Q: The target is a bacterial nicotinamidase/pyrazinamidase.

Target sequence: MTTALILIDIQNDYFPGGALPVEGSEAATQEAARLLDRWRARHLPVIHVQHLSVRPGAPFLIPGTTGADIHVDVVPLPDEIVVTKNFPNSFRDTPLLERLRAVDADSLVIAGMMTHMCIDSTVRAAFDLGFRCVLAQDACATRNLRLDGADVPAAQVHTAFVAALNGLFAEARLTAAILADA

Starting minibinder sequence: SLAYEAKLELYRLWKRVQEIEAYRDEGFVSDEDYQRVLEEAADLAYDYLRKLKAAKTDEEKDRVNREFLAKNEVAIRELEAIIKAGKERKNR

The two are predicted to dock like this:
Amino acid sequence: MTTALILIDIQNDYFPGGALPVEGSEAATQEAARLLDRWRARHLPVIHVQHLSVRPGAPFLIPGTTGADIHVDVVPLPDEIVVTKNFPNSFRDTPLLERLRAVDADSLVIAGMMTHMCIDSTVRAAFDLGFRCVLAQDACATRNLRLDGADVPAAQVHTAFVAALNGLFAEARLTAAILADA
Amino acid sequence: SLAYEAKLELYRLWKRVQEIEAYRDEGFVSDEDYQRVLEEAADLAYDYLRKLKAAKTDEEKDRVNREFLAKNEVAIRELEAIIKAGKERKNR
Repeated sequence: MTTALILIDIQNDYFPGGALPVEGSEAATQEAARLLDRWRARHLPVIHVQHLSVRPGAPFLIPGTTGADIHVDVVPLPDEIVVTKNFPNSFRDTPLLERLRAVDADSLVIAGMMTHMCIDSTVRAAFDLGFRCVLAQDACATRNLRLDGADVPAAQVHTAFVAALNGLFAEARLTAAILADA
Repeated sequence: SLAYEAKLELYRLWKRVQEIEAYRDEGFVSDEDYQRVLEEAADLAYDYLRKLKAAKTDEEKDRVNREFLAKNEVAIRELEAIIKAGKERKNR
């Protein structure tokens, strides 16, 4: 059994100049790149997840645009698995589960965007499917949220969602701690 | 910069292999051609990353990046020829 690295939605639209820039996306991606380098060096499984917005009028991550391309700092290698998805849950209507079982993975290290959306959905689904999850908390980023006039800054959104996942659904760890064990 | 250009070209290498896989899945590129180009592209990419990791100075990194760009130009031309042939078969 092995630990797979799952890089979720590290795509250009979440970066400065993209359609939906995410605060901290660059710093989070530097940490994700360090994980990626280590998994490659150890010949451990890596799966890239790419979100494609297929609904009419979607404002970002539009198929065929550079905004939907995976960011150059975490470029997939020609033989690395890339799973495309159309929903926040990376397992929904994708071959992700089949791919993970084919490489005999029973645990996951998860990084990417956005903390409150695709990360949250995917971690909870992975837990329900029986995976042990480590969330690389500093390799994830998210945006401000607003509800009924209340603004929640991105840092607070991130902390709240990581805190909610930490314990039962995943172990939240800093990338440096993950790299020390891997 | 050379480093940024090389990253974009590495992504382009991946995209071209992905396109060939799609034509193979539709029956317009053979399994044999796909497997050959996948192995060649992977070898090129892993060799580049290994050399880049071993480079200690900016000058060494520039040399590794220039070497990759030159090799990748040749690889991309071969991949694009296969994509063109697959596209023509699909459009017949």

A: The structures and effects on binding discussed here are a model's predictions, plausible but not measured.

Q: The first trial is W14I in the binder. What happens?

A: Predicted binding is greatly reduced. W14, on the binder's first helix, rests against target P76, P78 and V82, and with isoleucine there the model cannot place the binder reliably. Losing the broad ring probably removes support that nothing else in this sequence supplies. The starting design remains the parent sequence.

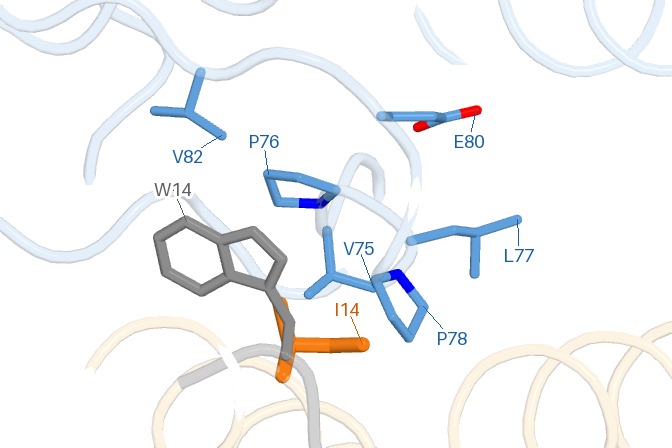
W14I is shown with the old side chain in gray, the new one in orange, and target residues including P76, P78 and V82 in blue. Only one of the repeated predictions is pictured each time, with dashes for its possible hydrogen bonds; the discussion ignores those that don't recur across predictions.

Q: What does A42K do, on the second helix?

A: It improves predicted binding. Both alanine and lysine touch target D79, and a positive charge plausibly suits that acidic neighbor, although no salt bridge appears. Binder W14 also gains contact with target L77 and hydrogen bonds to the backbone of L77 and E80, while binder Y11 loses its hydrogen bond to target D69. A42K joins the parent sequence.

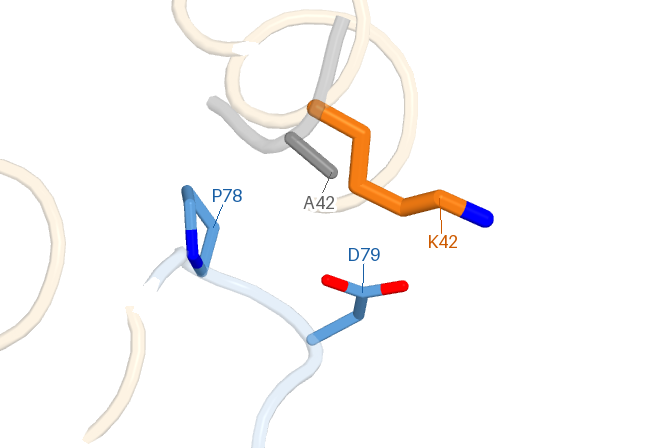
A42K is shown beside target P78 and D79.

Q: How about K7S/Y46F?

A: Predicted binding is sharply reduced, and neither edit is kept. In the parent sequence, K7 lies against target V72 and forms a salt bridge with D73, while binder Y46 touches target L77 and hydrogen bonds to D79. The variant has no dependable bound structure. Losing the lysine's charge, the tyrosine's hydroxyl or both could be responsible.

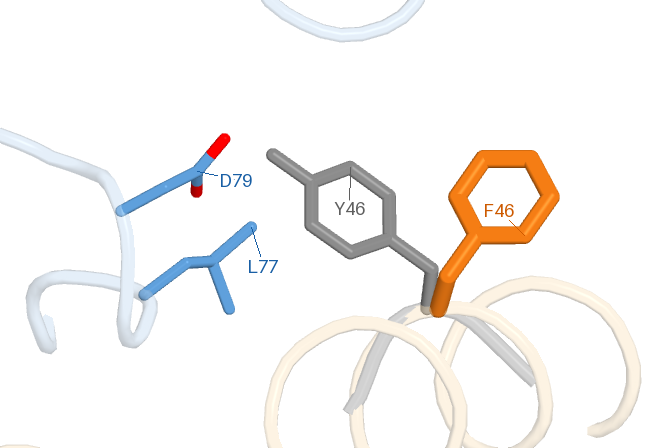
Y46F is overlaid on the parent's pose near target L77 and D79.

Q: And A41K/L49F, both on the second helix?

A: This pair reduces predicted binding by a large margin and is dropped. Binder A41 sits against target P78, which lysine only grazes. F49 still meets target L77, but binder L10 and W14 lose interactions with that residue, and binder Y46 no longer packs against target D79. The bulkier side chains may disturb the fit around this loop, despite a new contact between binder V17 and target P78.

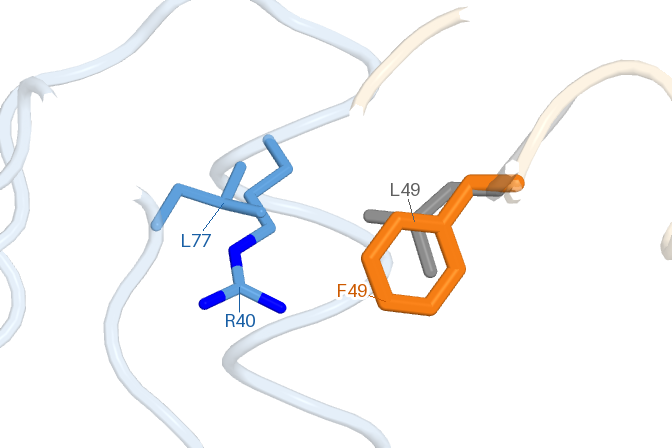
L49F appears with target R40 and L77.

Q: What comes of K15H/V17E, on the first helix?

A: Predicted binding is much reduced, so the parent sequence stays. Binder K15 forms a salt bridge with target D69, and binder V17 lightly brushes target P78. The variant's placement is too uncertain to read contacts from. A mostly neutral histidine and an added negative charge may both suit this acidic surface poorly, but their effects cannot be separated.

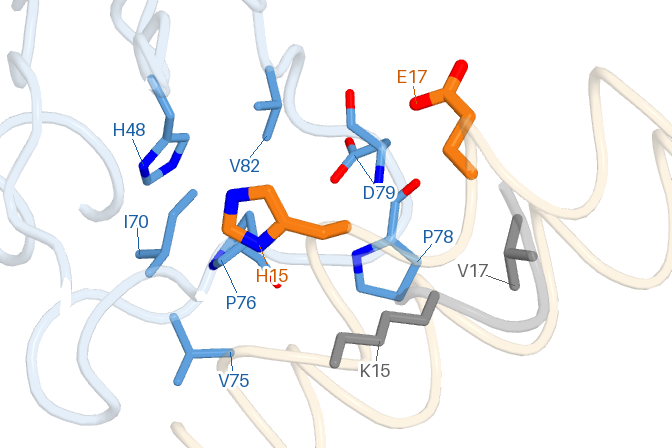
K15H/V17E is overlaid on the parent's pose, with target residues including I70, P76, P78 and D79.

Q: What about Q18R/E21Q, further along that helix?

A: Predicted binding is improved. Binder Q18 hardly reaches target P78, whereas the longer arginine donates a hydrogen bond to its backbone. Binder W14 meanwhile loses its contacts with target L77. Position 21 has no lasting target contact before or after, though removing a negative charge could help near an acidic surface. Both edits are carried forward.

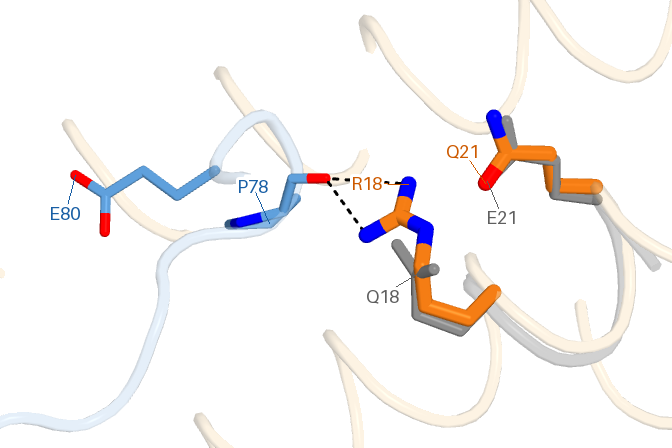
Q18R/E21Q is shown with target P78 and E80.

Q: How does K42R/L49Q fare?

A: It reduces predicted binding and is set aside. The contacts do not explain why: R42 still touches target D79, Q49 still touches target L77, and binder K7 even gains a salt bridge with target D73. One possibility is that polar glutamine is a poorer partner than leucine for the hydrophobic L77.

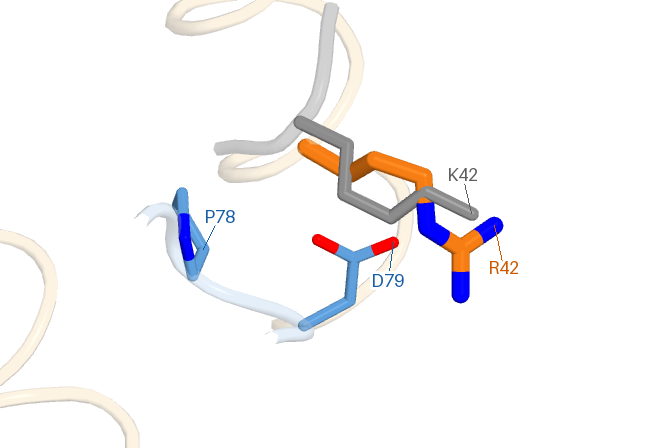
K42R is drawn next to target P78 and D79.

Q: What is the result of W14G/Y46R?

A: Together they improve predicted binding, and both enter the parent sequence. R46 keeps the tyrosine's contact with target L77 and replaces its hydrogen bond with salt bridges to target D79 and E80. G14 gives up nearly all of the tryptophan's contacts. However, binder R18 now bonds to the backbone of target L77 and E80 instead of P78, and binder V17 settles against P78 as binder L38 leaves it.

Removing the ring may let R18 take over its hold on the loop. The W14I variant has neither R18 nor R46, which could explain the contrast, but nothing shows that glycine helps by itself.

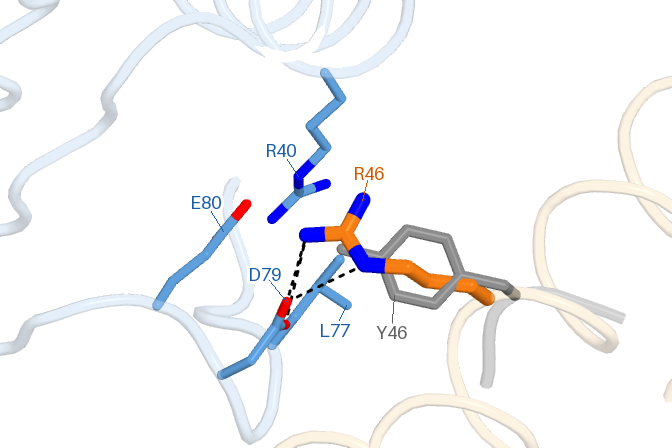
Y46R is shown among target R40, L77, D79 and E80.

Q: What happens with L10F/L38K?

A: Predicted binding is strongly reduced, and the pair is discarded. F10 retains contact with target V75 and L77, and K38 with target D79. Elsewhere, binder Y4 and L8 come away from target V72 and binder R18 loses its bond to target E80, although binder K7 gains a salt bridge with target D73. The larger ring may shift the first helix, but L38K could also contribute.

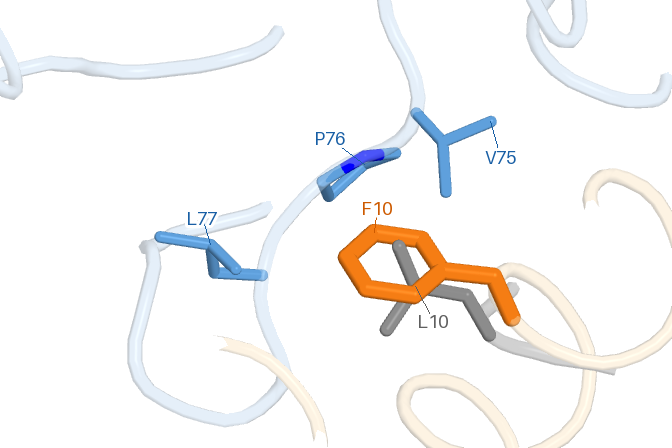
L10F appears beside target V75, P76 and L77.

Q: And L8I alone?

A: Predicted binding is essentially unchanged. Either side chain rests on target V72, suggesting that this hydrophobic contact tolerates different branching. The parent sequence keeps L8.

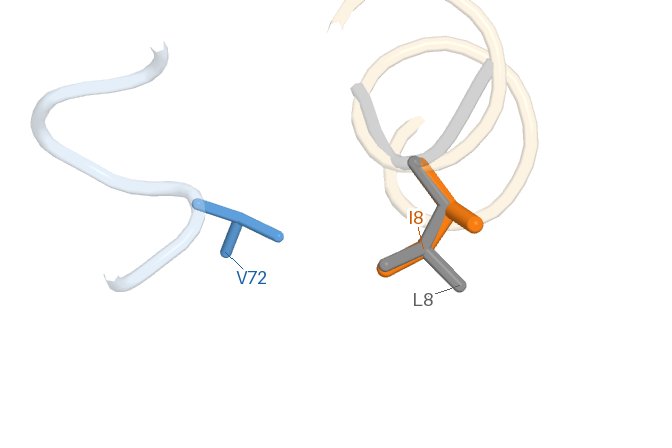
L8I is shown with target V72.

Q: What does L10I/K15E do?

A: It leaves predicted binding about the same and is not adopted. I10 covers target V75 and L77 as leucine does. E15 loses the lysine's salt bridge with target D69 and finds no stable partner, so that bridge appears dispensable in this parent sequence.

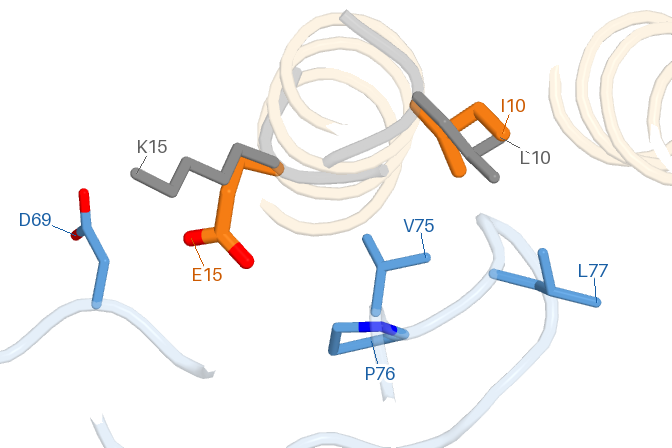
L10I/K15E is drawn with target D69, V75, P76 and L77.

Q: What about N72E, on the binder's third helix?

A: There is no appreciable change in predicted binding. Neither asparagine nor glutamate makes a persistent contact with the target from here, which fits the outcome. The binder keeps N72.

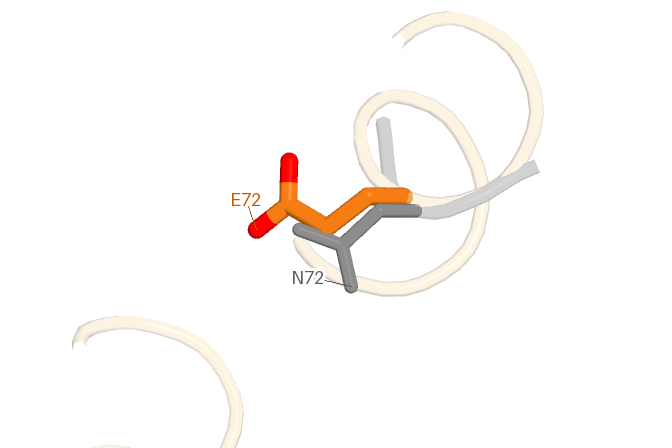
N72E is shown with no target residue near enough to draw.

Q: How does R46N turn out?

A: Predicted binding is roughly unchanged, even though asparagine loses the contact with target L77 and the salt bridges to D79 and E80. The contacts do not account for this, and it cautions against crediting those bridges for the gain from W14G/Y46R. R46 stays in the parent sequence.

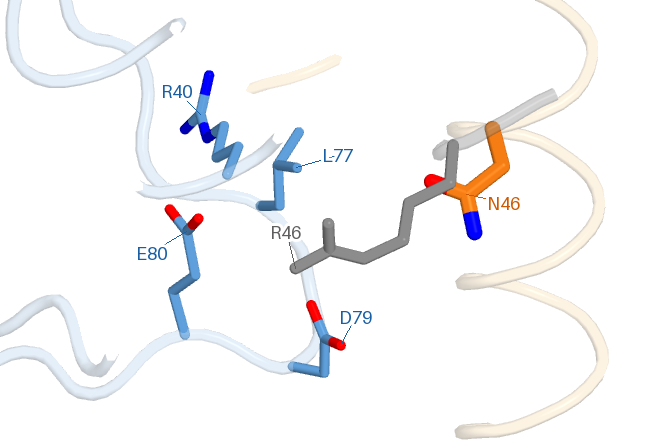
R46N appears with target R40, L77, D79 and E80.

Q: And Y11F/R46I?

A: Predicted binding is greatly reduced, so both are left out. F11 still touches target D69, V75 and P76 but loses target I70, including the tyrosine's hydrogen bond to its backbone. I46 has no stable hold on the target. Binder L10 and K15 also lose target L77 and D69 respectively, while binder K7 gains target D73. Since R46N sheds the same arginine contacts harmlessly, the missing hydroxyl is the likelier cause, though Y11F is not tested alone.

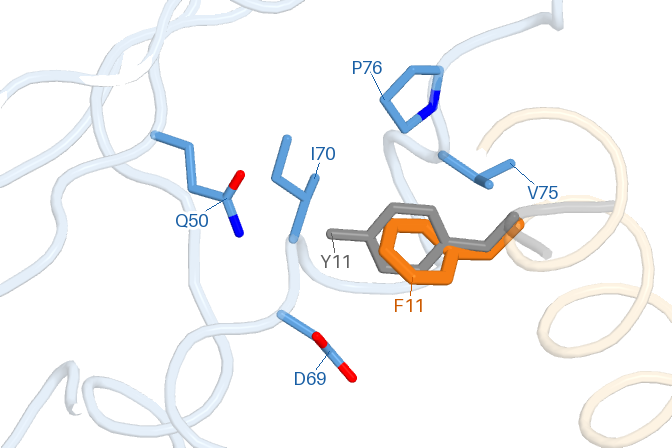
Y11F is shown among target Q50, D69, I70, V75 and P76.

Q: What follows from K42E/L49K?

A: Predicted binding is reduced, and the parent sequence stands. E42 puts a negative charge beside target D79, while K49 trades the leucine's contact with target L77 for a place near the positive target R40. Binder R46 also loses target L77 and E80, although binder K7 gains the bridge to target D73. Repulsion at either edited site is a reasonable explanation.

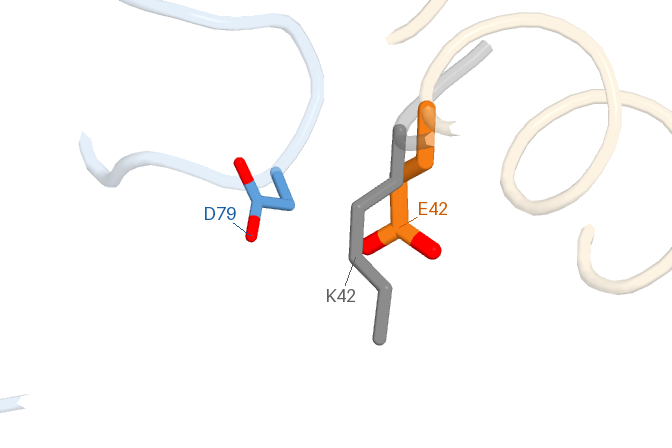
K42E is drawn beside target D79.

Q: Which design comes out best overall?

A: It is the one carrying W14G/Q18R/E21Q/A42K/Y46R, whose predicted binding is greatly improved over the start, with a confidently modelled interface.

Final sequence: SLAYEAKLELYRLGKRVREIQAYRDEGFVSDEDYQRVLEEAKDLARDYLRKLKAAKTDEEKDRVNREFLAKNEVAIRELEAIIKAGKERKNR

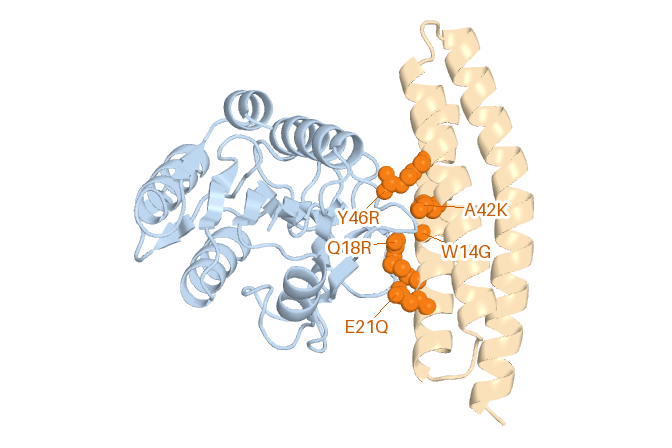
The final complex has the target in pale blue and the binder in pale orange, with side chains that differ from the start as orange spheres.

Q: What does this target want from a binder?

A: The predictions favor two helices covering the target's loop residues from D69 to E80, combining hydrophobic contact with hydrogen bonds to the backbone. Binder Y4, K7 and L8 meet target V72, binder L10 and L49 meet target L77, and binder L13, V17, A41 and A45 surround target P78. Leucine or isoleucine appears to serve at binder positions 8 and 10.

For backbone bonds, the favored binder residues are tyrosine at 11 and arginine at 18. Lysine is favored at 42, beside target D79, whereas the salt bridges from binder positions 15 and 46 seem optional. Replacing binder W14 succeeds here only as glycine, alongside R18 and R46.

The predictions argue against extra bulk at binder positions 10, 41 and 49, a polar residue at 49, loss of the hydroxyl at 11, and like charges facing target D79 or R40. Each of those warnings is inferred from paired edits.